# Side-chain requirements of a minibinder against an Actinophytocola DUF3558 protein

A surface that mixes charged, polar and nonpolar groups poses an awkward problem: a binder must cover the hydrocarbon while compensating each polar group for the water it displaces. The site examined here, on a DUF3558 domain-containing protein from Actinophytocola, was of this kind, with acidic and aliphatic residues on its strands and a varied set of loops beside them. None of the binders was made or assayed, and all structures and outcomes described are computational predictions.

Target sequence: MPTDGAPKVNDPLETTKFQENPCLTLTSDQSEGIFGISPSGQGYTDTLGNGCKWKNEESRAQADVVFLDKNPRGLSAEYAVNEDGRWVLFEELTVAGYPAVIRGQVDRRPDGICTVVVGASDELSYEVVVQQSSDRVGTTDPCVVAADVAGETVKTIKAG

Starting binder, 81 residues: MKSVEEKLKEIRNLAKERGLNNKELIEAVLDAVASKKYTEEEIEEAKKQLAILFPDRQVNKIITDGMKNGESKEEVLKKLK

Backbone model:
């Protein structure tokens, strides 16, 4: 059961292979749609889980996907931090039918950065971070871009 | 001379005692760690303590990158505004 006011995930995503290789969460067609080119994903390991980074080196546009599986509370962890007053940015949304939040301890939207956390199950969430291209910072809402990228990742994960 | 680990644990205790907000906590951390370069071992230990202090991975990354590069408090704060 979710805690701290987090919504329940009624149709949990099957995430095992994506947790093992987060670079599978965006296809080359999806990354081309996002970046205008299809950059190779670069996998990495974070203190909280495995991730992947896609970067357009010319424009500096970037997206990261990180599975937060080393802290297995799903969105409940995000809501707990919000109850403690630690998110200065905290906005609920739905991403491709899944509960999600936009959040940050610092509002980085003026720098073209936004983080969306998607609830994959009641016990697992993943973070999508977007950095806009240098020429779009201050002109478009990076959180719209982050939500769109997160939606693409949900579609990919649902397709298997 | 206190280690990075000891300094960050003291800041964690101070933040709990005084109820520091995000900005106050960031500044306290930067007062303790800025303007000095650190070994890789010190950086890895700092990451563990920073993950407890800051749930936002972007804040942690900016601070640890600053520690790797010996950035000043002002340099790091520009990235966190």

In the starting model, binder Asn22 hydrogen-bonded to target Arg86 and Gln105, while the binder loop from Phe54 to Asp56 lay against target Trp87 and Gln105. Binder Arg57 reached target Asp46 and Glu127. Each design was built from, and compared with, the best one so far, called the reference. All substitutions were in the binder.

## The binder loops facing Trp87 and Gln105

Combining Phe54 to Tyr with Pro55 to Gln gave a design that ranked far lower than the start. Phe54 had rested against target Gln105, and Pro55 against target Val81, Trp87 and Gln105. The variant could not be placed reliably on the target. Both substitutions added polarity to the loop, but their effects could not be separated.

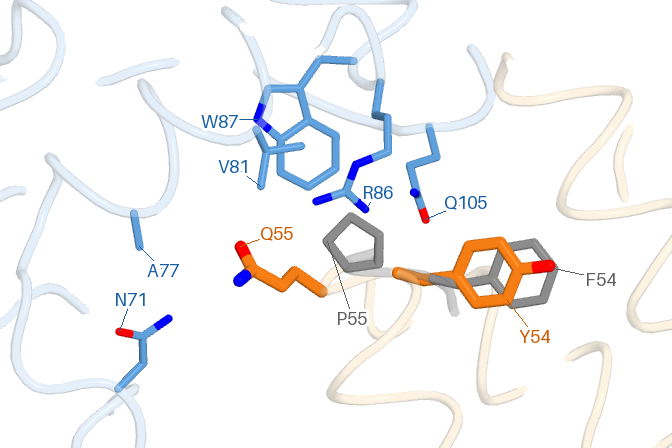
Phe54 to Tyr and Pro55 to Gln near target Val81, Trp87 and Gln105, with old side chains gray, new ones orange and target residues blue. These views use one predicted model apiece and draw its polar contacts as dashes; some don't hold up in repeat predictions, and the text doesn't count them.

Pro55 to Ile, on its own, also ranked far lower, and no dependable binding mode emerged. Isoleucine kept the position nonpolar, so hydrophobicity was apparently insufficient. Proline's compact ring restricts the backbone and may have shaped the loop to fit target Trp87.

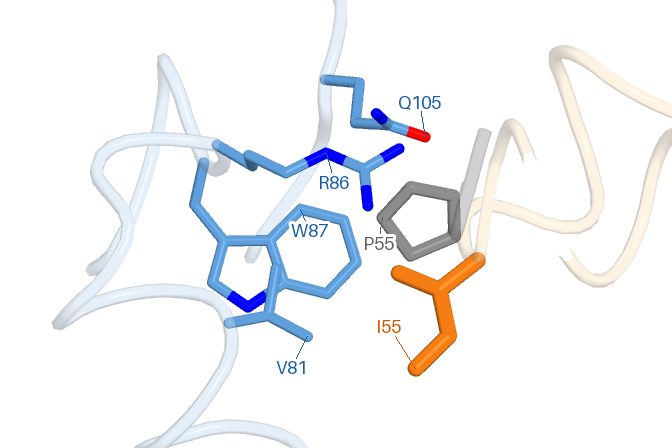
Pro55 to Ile beside target Val81, Arg86, Trp87 and Gln105.

Asn21 to Thr left the ranking essentially unchanged. Neither residue made a persistent contact with the target from this loop position, which probably explained the tolerance. The starting design remained the reference.

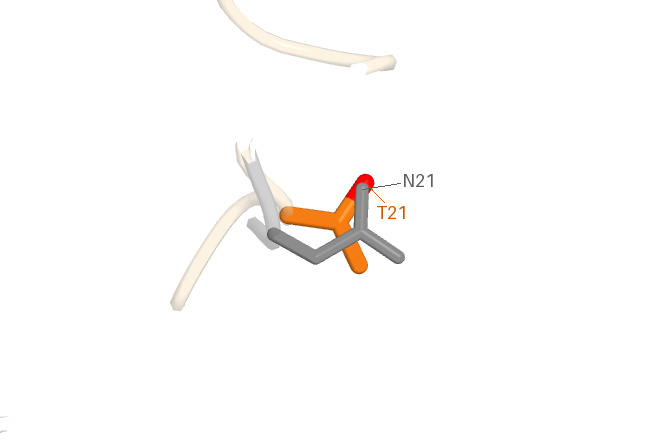
Asn21 to Thr, with no target residue near enough to be drawn.

With Leu25 to Pro and Phe54 to Leu together, the design ranked far lower. Leu25, in helix 2, had only grazed target Arg86, and Phe54 had lain against Gln105; the variant's placement was uncertain. Proline could have disrupted the helix, or the loop could have needed its aromatic ring.

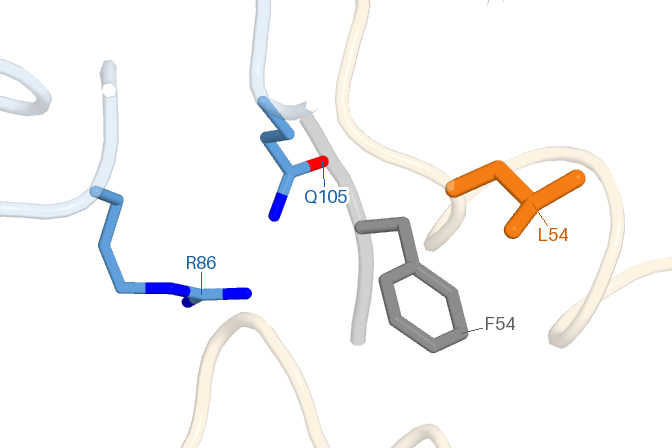
Phe54 to Leu near target Arg86 and Gln105, with the variant superimposed on the earlier pose.

Pro55 to Met ranked far lower as well, yielding no credible complex. A flexible nonpolar chain thus replaced the ring against target Val81, Trp87 and Gln105 no better than a branched one. The result strengthened the inference that proline's geometry mattered.

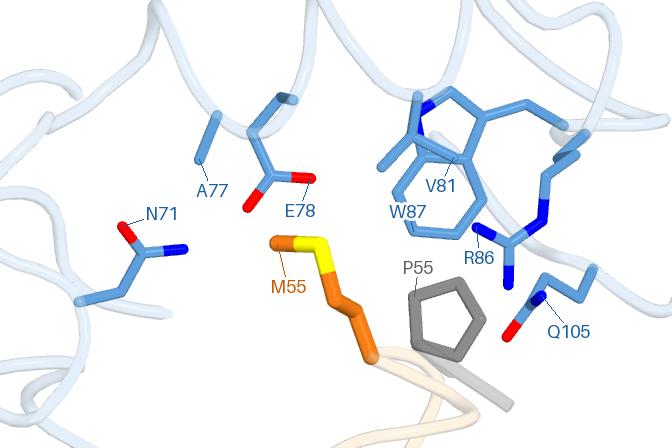
Pro55 to Met among target Val81, Arg86, Trp87 and Gln105.

## Helix 2 and the Arg86 loop

Asn22 to Arg, paired with Arg57 to Glu, ranked far lower. Asn22 had hydrogen-bonded to target Arg86 and Gln105, and Arg57 had formed salt bridges with target Asp46 and Glu127. No reliable pose remained to inspect. Either substitution could have introduced repulsion, by bringing a cation toward Arg86 or an anion toward the carboxylates.

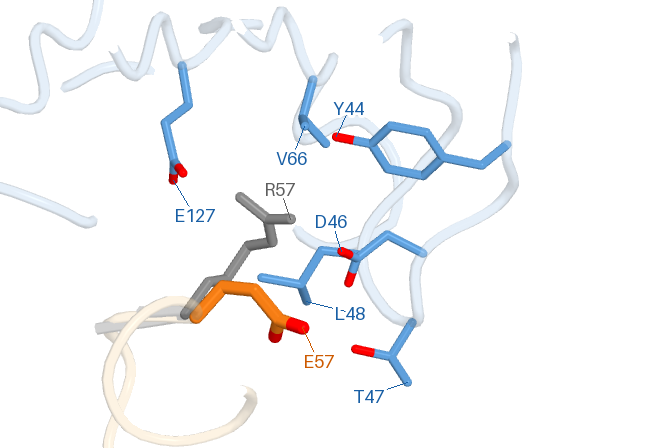
Arg57 to Glu near target Asp46, Leu48, Val66 and Glu127, with the variant superimposed on the earlier pose.

Leu53 to Gly ranked about level with the reference and was not retained. Leu53, in helix 3, had hydrogen-bonded to target Arg86 through its backbone, whereas glycine merely brushed target Gln105. The backbone of binder Leu20 bonded to Arg86 instead, perhaps offsetting the loss.

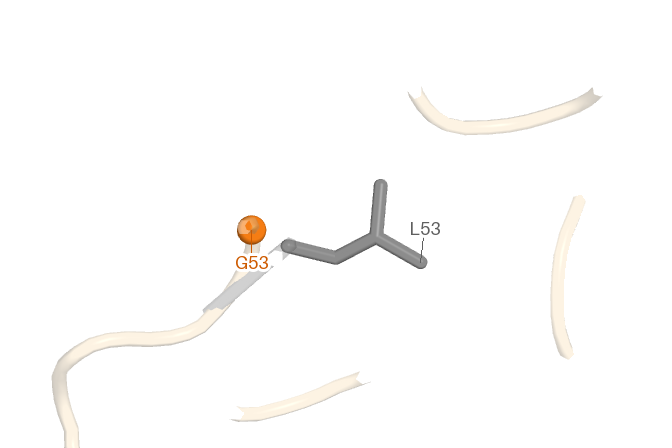
Leu53 to Gly, with no target residue within drawing range.

Asn22 to Ala ranked far higher and became the reference. The asparagine's hydrogen bonds to target Arg86 and Gln105 gave way to simple packing against the same residues. The backbone of binder Leu53 switched its hydrogen bond from Arg86 to Gln105, and binder Val59 came to rest on target Val106. Meanwhile, binder Phe54 lost its packing on Gln105, and binder Asp56 its packing on Trp87.

A small, helix-favoring residue may have let the binder settle more comfortably. Hydrogen bonds at an interface must repay the cost of shedding water, and those of Asn22 may have offered little net benefit.

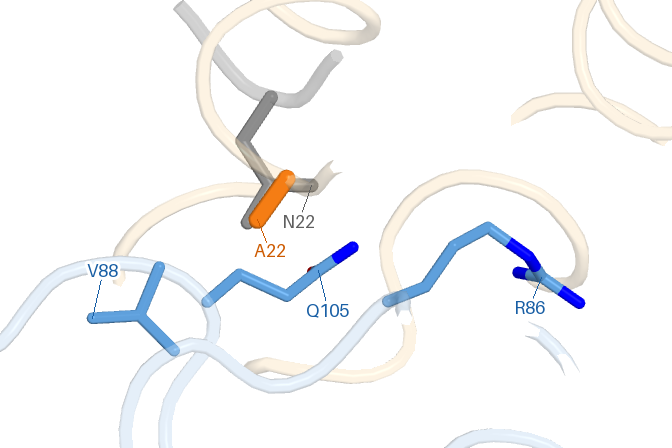
Asn22 to Ala beside target Arg86, Val88 and Gln105.

On this new background, Leu20 to Asn with Ala22 to Leu ranked far lower. Loop residue 20 lost its faint contact with target Asp84, Gly85 and Arg86, and Leu22 packed on target Gln105 but no longer on Arg86. The bond from binder Leu53 to Gln105 disappeared, as did the contact between binder Lys47 and target Thr47. Crowding at position 22 was plausible, although Asn20 could also have been responsible.

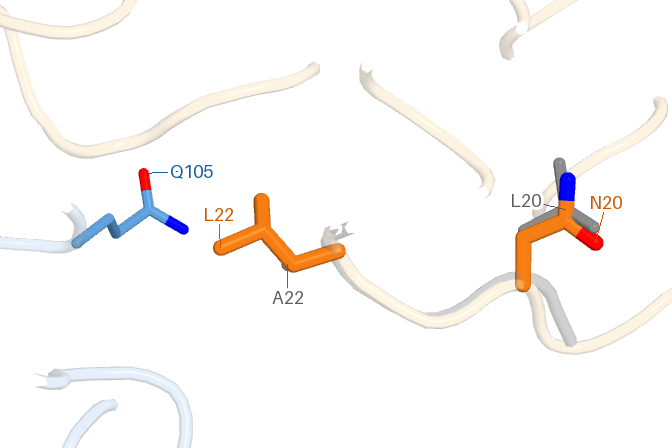
Ala22 to Leu and Leu20 to Asn with target Gln105, the old binder superimposed on the new pose.

## The acidic patch and its flanks

Replacing Arg57 with His produced a design that ranked far lower. From helix 4, arginine had lain across target Leu48 and Val66 and formed salt bridges with Asp46 and Glu127. Histidine kept that packing and added target Tyr44 and Glu127, but offered the carboxylates only hydrogen bonds. Since histidine is shorter and mostly neutral, the result suggested that reach and charge outweighed additional contact.

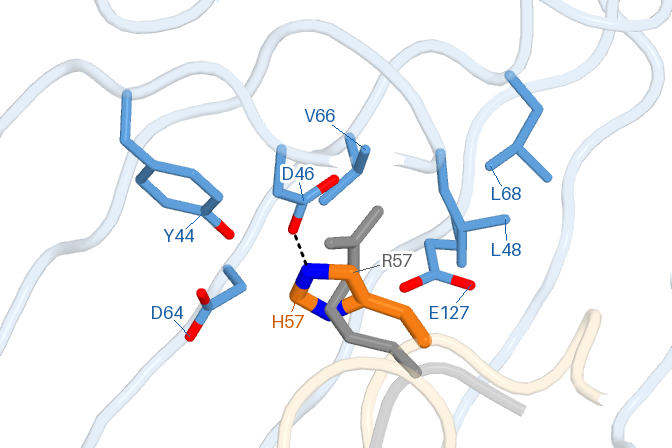
Arg57 to His among target Tyr44, Asp46, Leu48, Val66 and Glu127.

Arg57 to Leu likewise ranked far lower, this time without a trustworthy pose. Leucine might have suited target Leu48 and Val66, but it could not pair with Asp46 or Glu127. Every replacement tried here had removed the positive charge, making that the likeliest common cause.

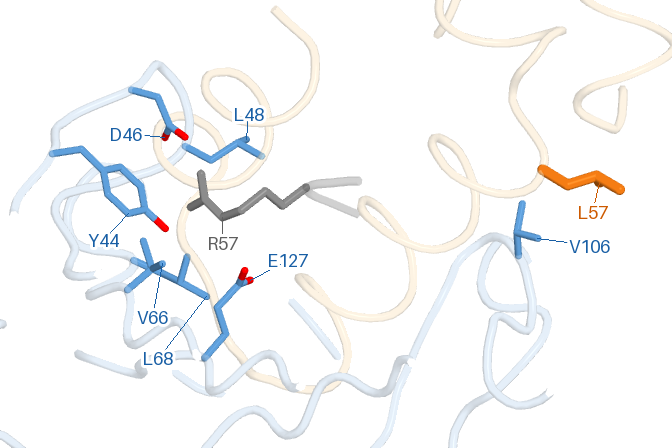
Arg57 to Leu near target Asp46, Leu48, Val66 and Glu127, with the variant superimposed on the earlier pose.

The design carrying Leu53 to Tyr ranked far lower and could not be docked convincingly. In the reference, Leu53 bonded to target Gln105 through its backbone. Given that glycine had been tolerated, albeit before Ala22 was introduced, the aromatic ring was possibly too bulky for this position.

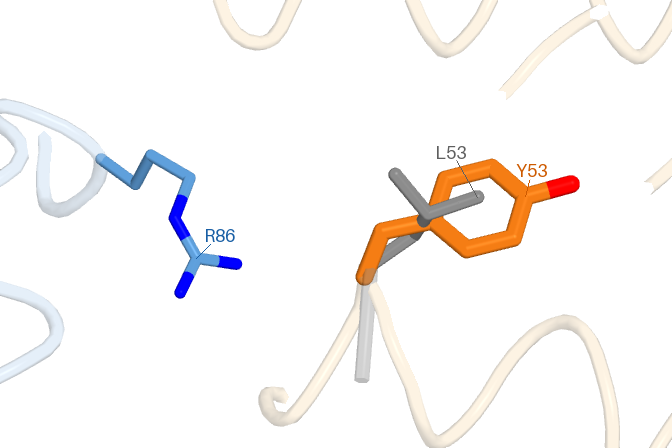
Leu53 to Tyr beside target Arg86.

Leu80 to Gln, in helix 5, ranked far lower. Both residues made only marginal contact with target Val106 and Arg108, and binder Arg57 even gained packing on target Glu127. The contacts did not explain the drop, though leucine may have helped stabilize the binder's own fold.

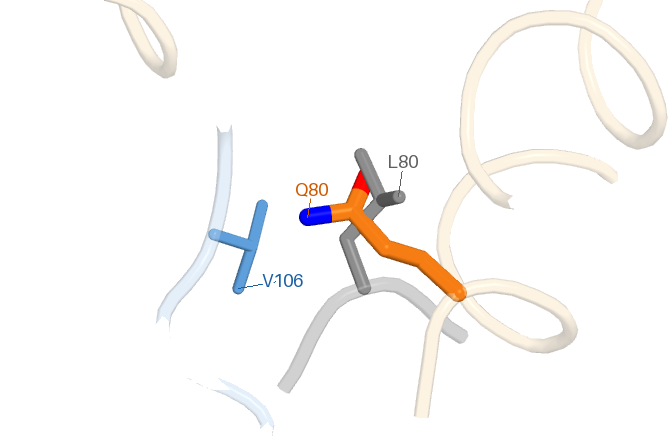
Leu80 to Gln next to target Val106.

Shortening Leu25 to Val also sent the design far lower in rank. Leucine had only skimmed target Arg86 and Gln105, yet the variant had no well-defined position on the target. Valine, like the proline tried earlier, favors helices less than leucine does, so the cause may have lain within helix 2.

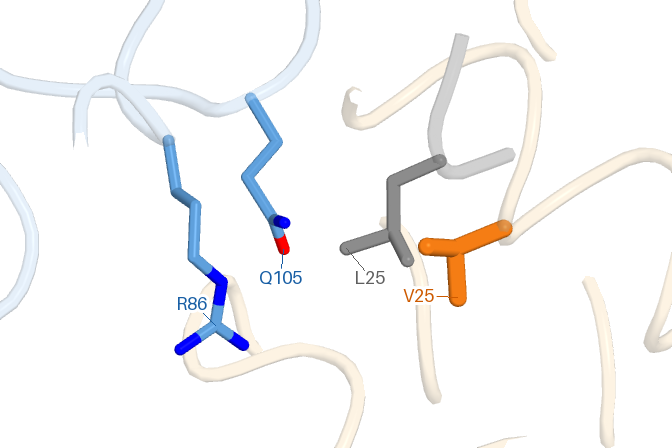
Leu25 to Val near target Arg86 and Gln105.

## The rim of the site and the Gln105 backbone

Lys81 to Arg ranked clearly higher and was carried forward alongside Ala22. The binder's terminal lysine had lightly touched target Arg108 and Asp111, whereas arginine packed against Asp111 and formed a salt bridge with it. Because the charge was unchanged, the gain probably reflected the guanidinium group's reach and its good geometric match to a carboxylate.

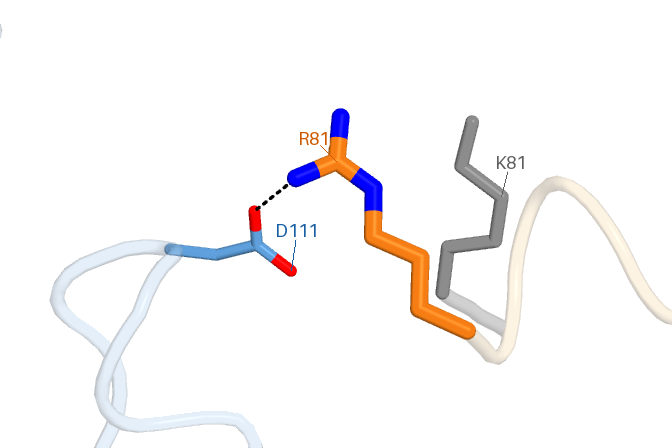
Lys81 to Arg facing target Asp111.

Ala15 to Ser with Leu20 to Phe made no appreciable difference to the ranking, and neither was kept. Ala15, in helix 1, had lacked any lasting target contact, and serine just reached target Arg86. Phe20 grazed target Asp84, Gly85 and Arg86, adding only Gly85 to what leucine had brushed. Such glancing contacts were consistent with the neutral result.

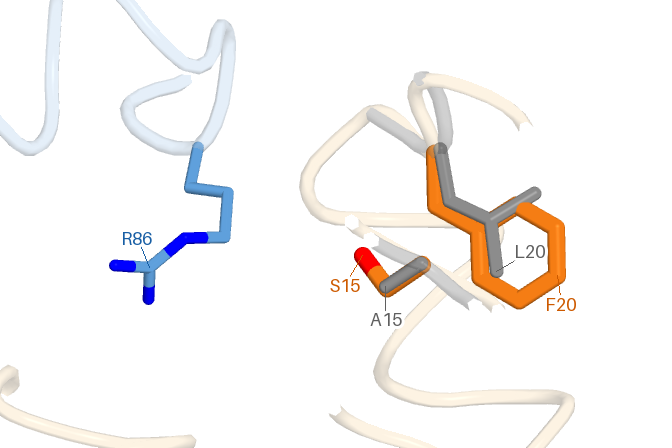
Leu20 to Phe and Ala15 to Ser near target Arg86.

When Leu20 to Phe was combined with Gln58 to Val, the design ranked clearly higher and became the reference. Residue 20 went from grazing target Asp84 and Arg86 to bonding with Arg86 through its backbone. In helix 4, Gln58 had packed on target Ile113, while valine sat loosely near target Arg108, Ile113 and Val129. Binder Arg57 gained packing on Val129 and binder Lys79 a backbone hydrogen bond to Arg108, although binder Asp56 lost contact with target Gly104.

A smaller nonpolar residue at 58 may have eased the fit against the strands. Neither substitution was tested alone, however, so the credit belonged to the pair.

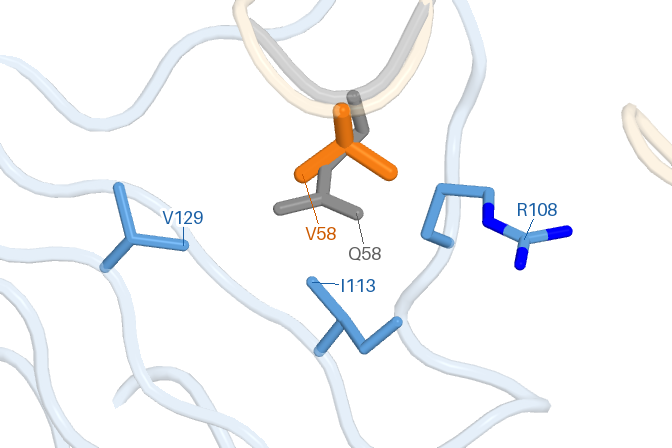
Gln58 to Val beside target Arg108, Ile113 and Val129.

Asp56 to Pro ranked far lower, leaving no convincing bound arrangement. Asp56 had packed on target Gln105 and hydrogen-bonded to it, with the backbones of both residues taking part. Proline lacks both an amide hydrogen and a polar side chain, and next to Pro55 it may also have distorted the loop.

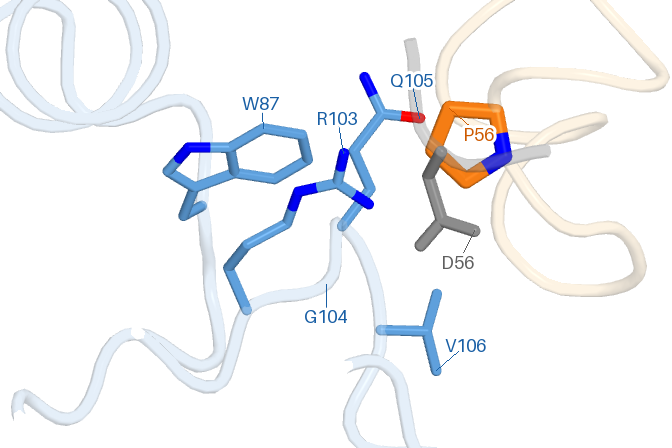
Asp56 to Pro near target Trp87, Gly104, Gln105 and Val106.

## What the target favored

The best design carried Leu20 to Phe, Asn22 to Ala, Gln58 to Val and Lys81 to Arg. It ranked far higher than the start, and its interface was predicted with confidence.

Final binder: MKSVEEKLKEIRNLAKERGFNAKELIEAVLDAVASKKYTEEEIEEAKKQLAILFPDRVVNKIITDGMKNGESKEEVLKKLR

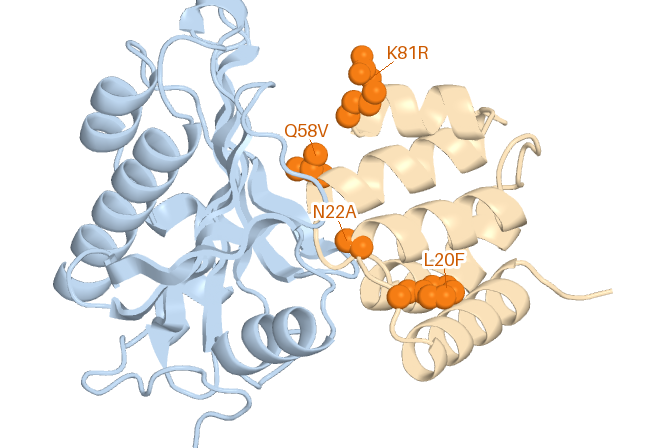
The final complex, with the target pale blue, the binder pale orange and the side chains that differ from the start as orange spheres.

The predictions favored an interface carried by binder positions 22 and 55 to 57. Position 57 called for arginine, with its chain over target Leu48, Val66 and Val129 and its charge at Asp46 and Glu127. Pro55 suited target Trp87, Asp56 supplied hydrogen bonds to Gln105, and a small alanine at 22 fitted against Arg86 and Gln105.

At the edges, the models preferred Phe20 and Val58 in combination, and arginine over lysine at 81. The Arg81 salt bridge with target Asp111 was not among the final model's firm contacts, so that explanation remained tentative. Binder backbone hydrogen bonds to target Arg86, Gln105 and Arg108 completed the interface, together with packing of binder Val59 and Leu80 on target Val106.

The predictions argued against removing the charge at 57, replacing Pro55, placing proline at 56 or tyrosine at 53, and, less certainly, enlarging residue 22. They also favored keeping leucine at 25 and 80, where sparse contact with the target did not mean that a residue could be freely changed.